# Fitting antibody loops to a WG repeat-containing protein

The site on this WG repeat-containing protein from Myxococcaceae is mostly loop, mixing charged side chains, rings and exposed backbone. An antibody Fv must cover the nonpolar patches while replacing the water around the polar groups. All structures and binding effects described here are computed predictions, not measurements.

Target sequence: MSATRYGFIDKKGAQVIEPRFEAVNGGFSEGLAAAKEGGLFGYVHPDGSWALTPRFASAQPFTHGRAVVLNAG

Starting Fv: VH: EVQLVESGGGLVQPGGSLRLSCAASGFTFGIYSMHWVRKAPGKGLEWVARIYPYSGSTRYADSVKGRFTISADTSKNTAYLQMNSLRAEDTAVYYCSRVDKNIGSYLAYWGQGTLVTVSS VL: DIQMTQSPSSLSASVGDRVTITCRASQDIGSYLAWYQEKPGKAPKLLIYSADKLQSGVPSRFSGSRSGTDFTLTISSLQPEDFATYYCQQVYDPPYTFGQGTKVEIK

The predicted pose of the binder on its target:
């Protein structure tokens, strides 16, 4: 495919999530990863499903149960 | 090979309880969310509940909230649906289902279902 | 909760016909919509994910499209094995609601 996409691998180098996301931020933190799809960031679970479907202009990793986000409007 | 096998369905009177099981194999159980979806006779599909076993996070449809509890036992590779205060409208085939990590939140894998009949 | 309004409730068509089923979301859900096929006595089967992406192993006569909150499943040339009930499902926000279904009858 033509577009660059991000995925996730495990410690053995096996793909956990194949290349899929337009951008990622900070990897998995507190069980969720900030990832961009369709122009917006959401938070993905390790199983590739969304905890929060893409809806933020930017998103930071979770720390202490909280994450900094910029709403898309 | 991913396999999901539901069991525990049967005939129960209104107000009664049943526990459904979804035995899973062919994947790392604890990292995958598990969903329950039901189909009542003459009606369409209804999403019921999901659990993320690694965090214990759960969500429920409004029609079952407070009456049904989804849980998981990673040592047995099994998800459960505890159904209490059953009503006639809970009569349905109950399916367990799992996402595909590479496509997102869509229900790609399904068991064959187990029938629950709530009748006097 | 996000409501998914599916139409028609049922339709009857001949082998070879082009069949179109629509689903409307009560709010913007992006492309976070799936289409499923259900046959009597069998588990549902995922056909389309992300509104327009064909699931592996699904015949290419099935396709999906999106215009705003309106979503369409198309079967370009209906086959006898396509007799089934079809459902849309939004996966944008829980509860992950289904449309009410469309029964497609051959003949």
């Amino acid at each position: 495919m033509s577009a660059t996409r991000y995925g996730f691998i495990d410690k053995k180098g096996a793909q956990v999530i194949e290349p899929r996301f337009e951008a990622v931020n900070g990897g998995f933190s507190e069980g969720l990863a900030a990832a961009k799809e369709g122009g917006l960031f959401g938070y993905v679970h390790p199983d590739g499903s969304w905890a929060l479907t893409p809806r933020f202009a930017s998103a930071q990793p979770f720390t202490h149960g909280r994450a900094v986000v910029l709403n898309a409007g | 090979e991913v396999q999901l096998v539901e069991s525990g369905g049967g005939l129960v009177q209104p107000g009664g309880s049943l526990r459904l099981s979804c035995a899973a194999s062919g994947f790392t159980f604890g990292i995958y969310s598990m969903h329950w979806v039901r189909k009542a006779p003459g009606k369409g599909l209804e999403w019921v509940a999901r659990i993320y076993p690694y965090s214990g996070s759960t969500r429920y449809a409004d029609s079952v909230k407070g009456r049904f509890t989804i849980s998981a036992d990673t040592s047995k590779n099994t998800a459960y649906l505890q159904m209490n205060s059953l009503r006639a409208e809970d009569t349905a085939v109950y399916y367990c289902s799992r996402v595909d990590k590479n496509i997102g939140s869509y229900l790609a894998y399904w068991g064959q279902g187990t029938l629950v009949t709530v009748s006097s | 909760d996000i409501q998914m309004t599916q139409s028609p409730s049922s339709l009857s068509a001949s082998v070879g016909d082009r069949v179109t089923i629509t689903c409307r979301a009560s709010q913007d859900i992006g492309s976070y919509l799936a289409w499923y096929q259900e046959k009597p006595g069998k588990a549902p089967k995922l056909l389309i994910y992300s509104a327009d992406k064909l699931q592996s192993g699904v015949p290419s006569r099935f396709s999906g499209s999106r215009s705003g909150t309106d979503f369409t499943l198309t079967i370009s040339s209906l086959q006898p094995e396509d007799f089934a009930t079809y459902y849309c499902q939004q996966v944008y926000d829980p509860p992950y609601t289904f449309g009410q279904g469309t029964k497609v009858e051959i003949k």

Numbering is sequential along each chain. Each mutant is built on the baseline, the best design so far, and compared with it.

## Heavy-chain G104S, light-chain Y32K and D93K

Heavy-chain G104 grazes target R20, G48 and S49. Light-chain Y32 hydrogen-bonds to target E37 and lies against W50 and P54, while light-chain D93 forms a salt bridge with target R55. The mutant scores far below the baseline and has no reliable pose. Losing a ring and placing lysine near arginine are both plausible costs.

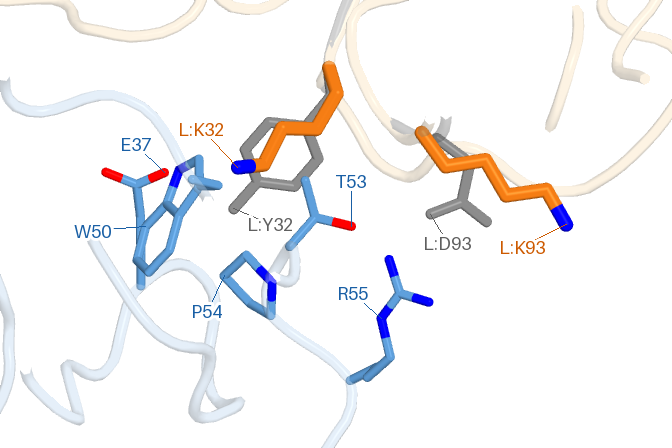
Light-chain Y32K and D93K overlaid on the baseline pose near target E37, W50 and R55, with old side chains gray, new ones orange and target residues blue. These views use one predicted model apiece and draw its polar contacts as dashes; the text counts only contacts that most of the models share.

## Heavy-chain Y54H and D100E, light-chain Y92H

Heavy-chain Y54 hydrogen-bonds to target H45 and contacts P46; heavy-chain D100 brushes target D47. Light-chain Y92 rests on target T53 and R55, bonding to both through its backbone. These replacements are expected to hurt badly. The placement is uncertain, but histidine may cover less surface than either tyrosine.

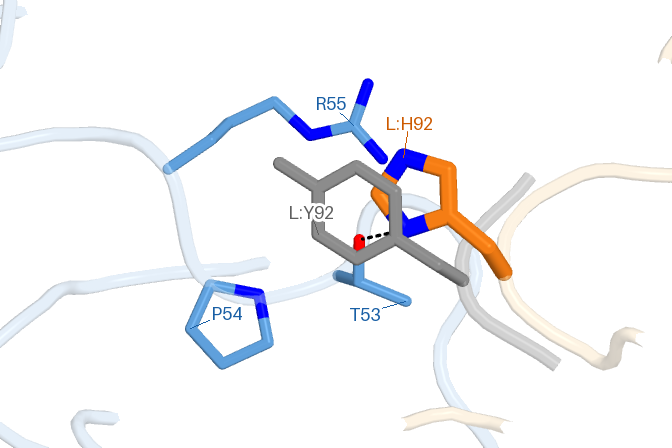
Light-chain Y92H beside target T53, P54 and R55.

## Heavy-chain N102D, light-chain D93I

Heavy-chain N102 leans on target E18 and hydrogen-bonds to its backbone; light-chain D93 pairs with target R55. The mutant comes out far behind in the prediction, without a settled pose. Aspartate lacks asparagine's donor group and could repel E18, while isoleucine cannot form a salt bridge.

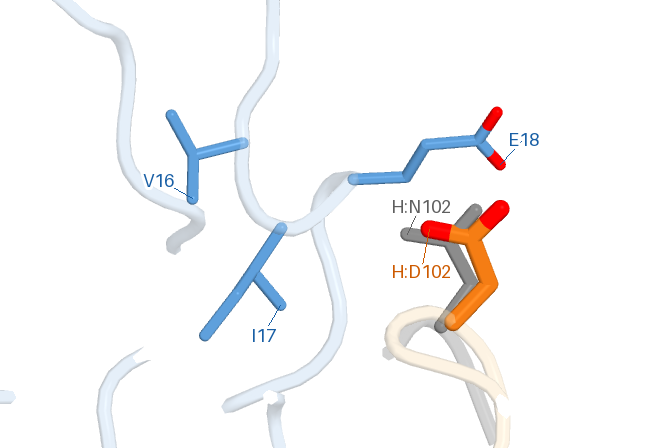
Heavy-chain N102D overlaid on the baseline pose by target V16, I17 and E18.

## Heavy-chain S105Y, light-chain Y96M

Heavy-chain S105 sits against target S49 and hydrogen-bonds to the W50 backbone. Light-chain Y96 only skims target W50. The pair is predicted to be very harmful. No dependable pose emerges, perhaps because tyrosine is too large for the serine's place.

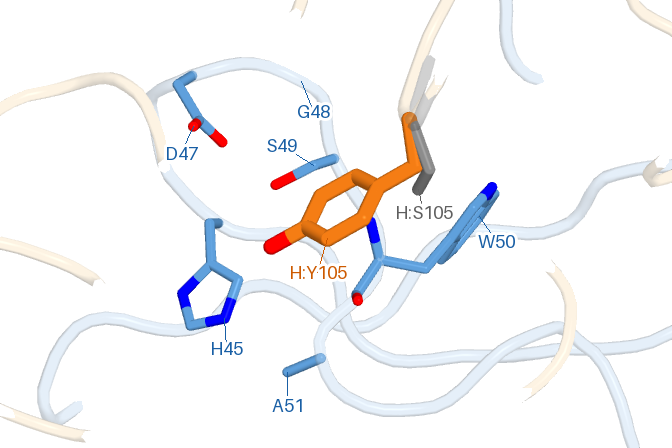
Heavy-chain S105Y overlaid on the baseline pose near target S49 and W50.

## Heavy-chain Y54R, V99I and S105N

In the heavy chain, Y54 contacts target H45 and P46, V99 contacts target D47 and S49, and S105 meets target S49 and W50. Together the replacements are predicted to be harmless, and the baseline stays.

Isoleucine keeps valine's contacts. Asparagine keeps the backbone bond and adds packing against target W50, and heavy-chain Y52 gains a bond to that residue's backbone. Arginine, however, only grazes target P46, and heavy-chain K101 loses contact with target D47. Gains and losses may cancel.

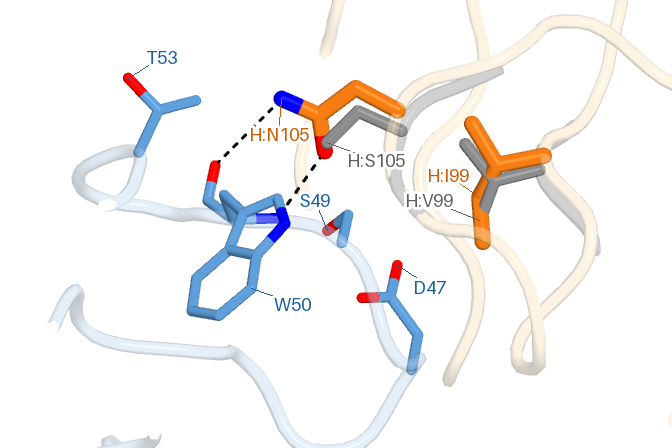
Heavy-chain S105N and V99I near target D47, S49 and W50.

## Heavy-chain D100A, light-chain D93E

Heavy-chain D100 lies at the edge of target D47, and light-chain D93 bridges to target R55. The mutant falls far below the baseline in the prediction, with its placement unresolved. The contacts offer little explanation, although the aspartate at 100 might support its own loop.

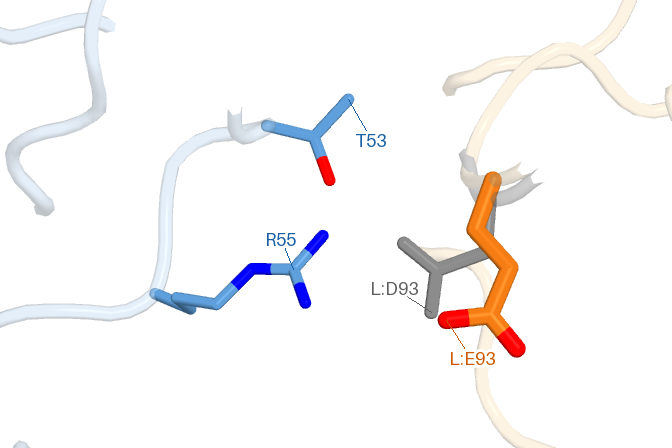
Light-chain D93E overlaid on the baseline pose beside target T53 and R55.

## Heavy-chain Y32N and Y52G, light-chain Y32M

Heavy-chain Y32 rests on target D47, heavy-chain Y52 hydrogen-bonds to target H45 and S49, and light-chain Y32 spans target E37, W50 and P54. Replacing all three is expected to hurt greatly. The model finds no convincing arrangement, plausibly because so much aromatic surface disappears.

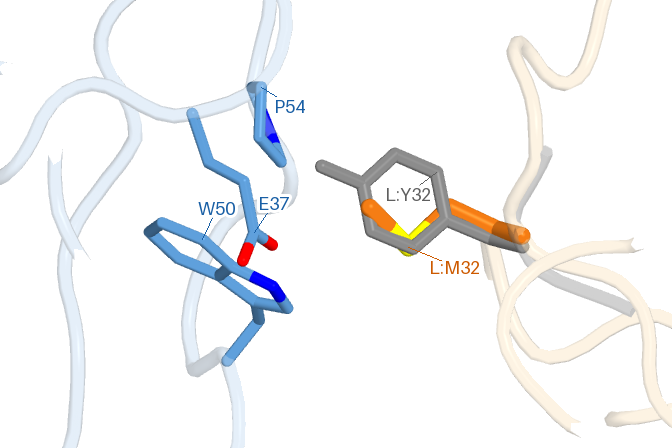
Light-chain Y32M near target E37, W50 and P54.

## Heavy-chain K101S, light-chain Y32F

Heavy-chain K101 lies against target V16 and D47, and its backbone bonds to R20. Light-chain Y32 hydrogen-bonds to target E37. This mutant scores far below the baseline and lacks a trustworthy pose. Phenylalanine has no hydroxyl for E37 and serine shortens the reach at 101, but their effects cannot be separated.

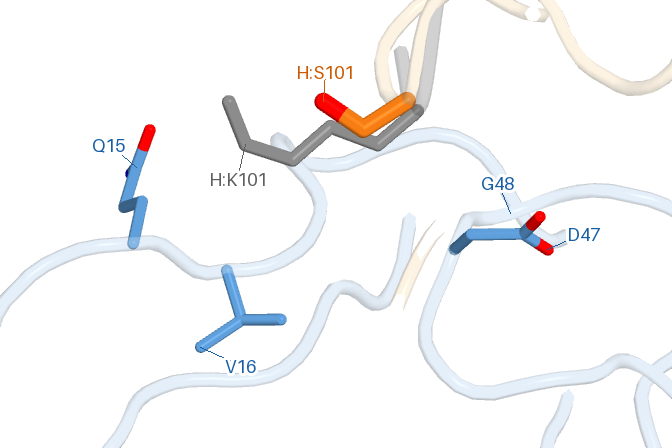
Heavy-chain K101S overlaid on the baseline pose near target V16 and D47.

## Heavy-chain K101Q, light-chain D93G and Y96H

Heavy-chain K101 touches target V16, R20 and D47; light-chain D93 pairs with target R55, and light-chain Y96 brushes target W50. The prediction puts the mutant far behind, with no firm placement. Removing two charges may contribute, as may glycine's added flexibility in CDR-L3.

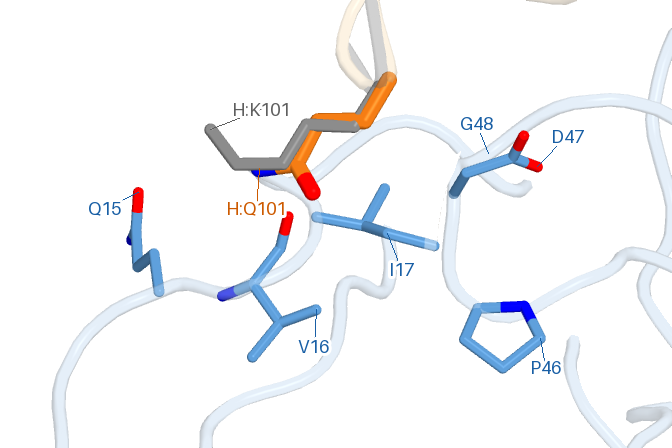
Heavy-chain K101Q overlaid on the baseline pose by target V16, I17 and D47.

## Heavy-chain N102Y and S105G, light-chain D93R

Heavy-chain N102 and S105 hydrogen-bond to the backbone of target E18 and W50, respectively, while light-chain D93 faces target R55. The combination is predicted to be severely harmful, and its pose is indeterminate. Both backbone bonds are probably disrupted, and the new arginine could repel R55.

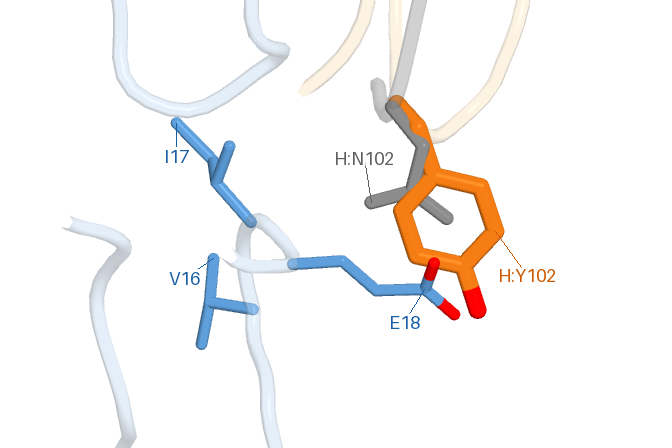
Heavy-chain N102Y overlaid on the baseline pose near target I17 and E18.

## Heavy-chain I31T, light-chain Y92G

Heavy-chain I31 skims target D47, and light-chain Y92 covers target T53 and R55. The mutant comes out behind in the prediction. Its pose is unreliable, but glycine can still make backbone bonds, so lost ring packing or a looser loop seems the likelier cost.

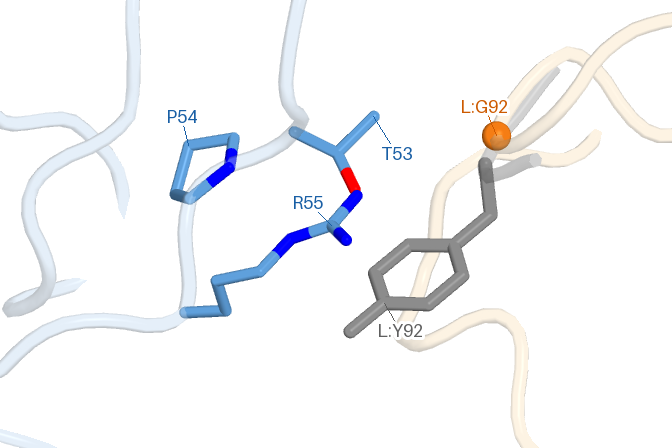
Light-chain Y92G next to target T53, P54 and R55.

## Heavy-chain K101R, light-chain Y92W and Y96W

Heavy-chain K101 contacts target V16, R20 and D47. Light-chain Y92 lies on target T53 and R55, and light-chain Y96 grazes target W50. The mutant scores above the baseline and takes its place, carrying all three replacements forward.

Arginine retains lysine's contacts and adds a hydrogen bond to the target V16 backbone. Light-chain W92 keeps the packing and the backbone bond to T53, whereas light-chain W96 makes no lasting target contact. The extra bond and broader ring may both help, though neither is isolated.

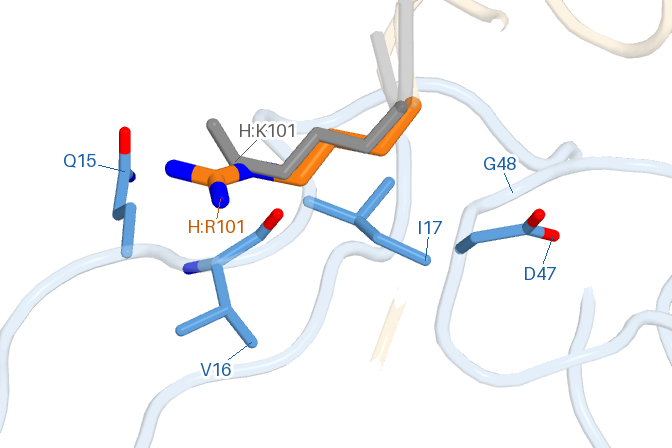
Heavy-chain K101R near target V16, I17 and D47.

## Heavy-chain Y52F, Y54R and S57D

In the new baseline, heavy-chain Y52 only packs against target P46, and heavy-chain Y54 and S57 have no persistent target contacts. These replacements are expected to help, and all three enter the baseline.

Heavy-chain F52 now lies against target H45 and D47. Its ring may settle better without a hydroxyl that no longer bonds to the target. Heavy-chain R54 and D57 make no stable target contact, so any contribution from them is unexplained.

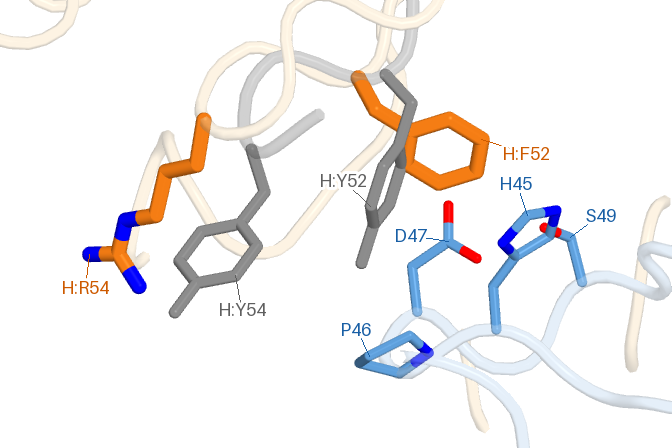
Heavy-chain Y52F and Y54R near target H45, P46 and D47.

## Heavy-chain R101S, light-chain D93E

Heavy-chain R101 hydrogen-bonds with target V16 and R20 and packs against V16, I17 and D47. Light-chain D93 still pairs with target R55. The mutant comes out ahead in the prediction and becomes the baseline.

Serine keeps both hydrogen bonds and the D47 contact, so a long side chain appears unnecessary here. Heavy-chain V99 gains contact with target S49. Yet the salt bridge disappears, as does a backbone bond from light-chain W92 to target R55, so the contacts do not readily explain the gain. Serine at 101 and glutamate at 93 each appeared in a poor mutant earlier, suggesting that their companions matter.

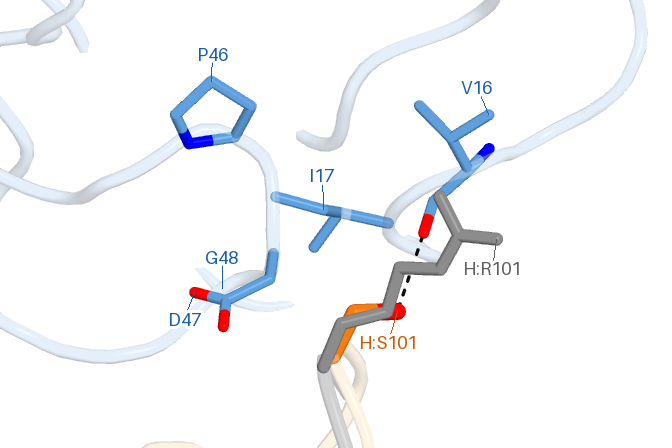
Heavy-chain R101S beside target V16, I17 and D47.

## Heavy-chain S33N and S101H

Heavy-chain S33 hydrogen-bonds to target D47 through both backbone and side chain. Heavy-chain S101 bonds with target V16 and R20 and touches D47. The pair is predicted to be very harmful.

Asparagine keeps the D47 bonds and adds one to target S49. Histidine packs against V16 but loses the R20 bond. Heavy-chain I31 loses D47, and heavy-chain F52 shifts from H45 and D47 to P46. The larger side chains may disturb the fit around D47 by more than an extra bond repays.

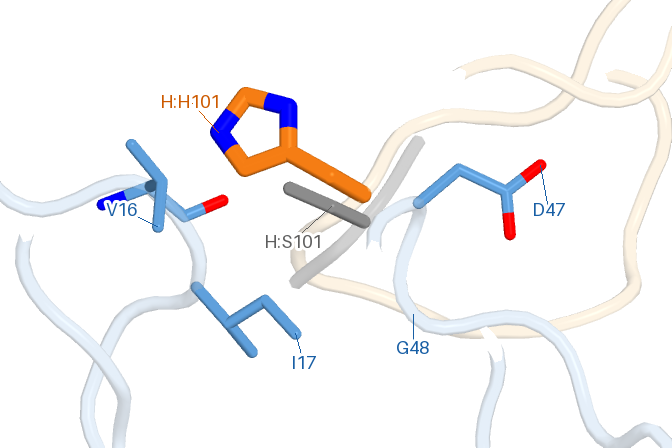
Heavy-chain S101H near target V16, I17 and D47.

## Heavy-chain S101G, G104Y and S105T

In the heavy chain, S101 meets target V16, R20 and D47, G104 skims target R20, G48 and S49, and S105 bonds to the target W50 backbone. The mutant scores far below the baseline, with no credible placement. Tyrosine may crowd the space left by glycine, or the replacements may reshape CDR-H3.

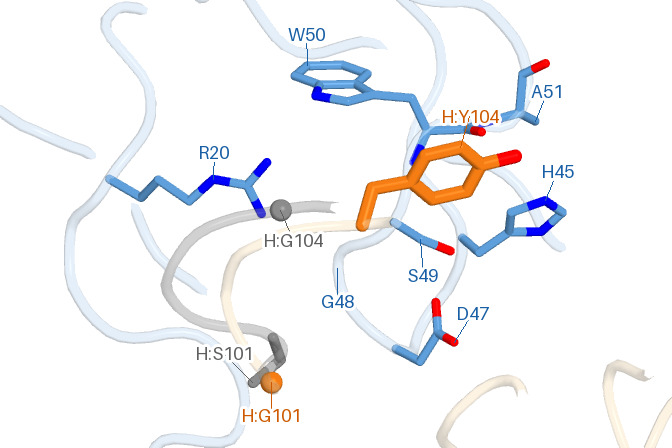
Heavy-chain G104Y and S101G overlaid on the baseline pose near target R20, G48 and S49.

## Heavy-chain P53T and S101F, light-chain W92Y

Heavy-chain P53 has no regular target contact, heavy-chain S101 bonds with target V16 and R20, and light-chain W92 covers target T53 and R55. The set is expected to hurt badly, and the pose is unresolved. Phenylalanine cannot make a side-chain hydrogen bond, and losing proline may loosen CDR-H2.

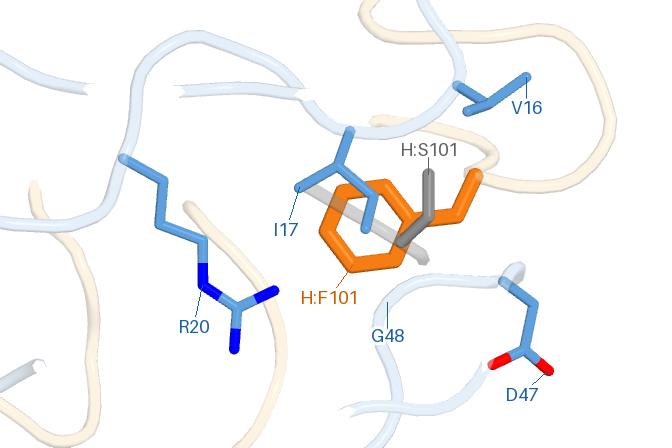
Heavy-chain S101F near target V16, R20 and D47.

## What this target wants from a binder

The best design carries heavy-chain Y52F, Y54R, S57D and K101S with light-chain Y92W, D93E and Y96W. It scores far above the start in the prediction, with a moderately confident interface.

Final Fv: VH: EVQLVESGGGLVQPGGSLRLSCAASGFTFGIYSMHWVRKAPGKGLEWVARIFPRSGDTRYADSVKGRFTISADTSKNTAYLQMNSLRAEDTAVYYCSRVDSNIGSYLAYWGQGTLVTVSS VL: DIQMTQSPSSLSASVGDRVTITCRASQDIGSYLAWYQEKPGKAPKLLIYSADKLQSGVPSRFSGSRSGTDFTLTISSLQPEDFATYYCQQVWEPPWTFGQGTKVEIK

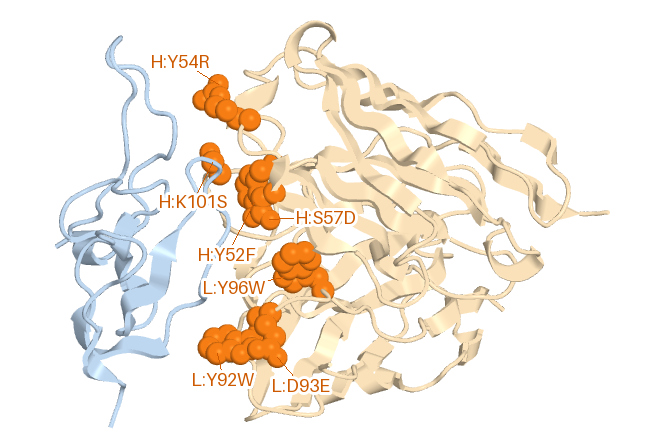
The final complex, with the target pale blue, the binder pale orange and side chains that differ from the start as orange spheres.

The predictions favor enclosing target D47 with heavy-chain I31, Y32, V99 and a ring at 52, while a small S33 supplies hydrogen bonds. In CDR-H3 they favor donors for exposed target backbone: serine or arginine at 101 for V16, asparagine at 102 for E18, and serine or asparagine at 105 for W50. In the light chain, they favor tyrosine at 32 for target E37, W50 and P54, and a broad ring at 92 over target T53 and R55. Light-chain 93 stays acidic in every favored design, although its salt bridge appears dispensable.

The predictions disfavor stripping these rings, placing rings at heavy-chain 101, 104 or 105, and putting like charges opposite target E18 or R55. Every mutant combines replacements, so these preferences remain inferences about individual positions.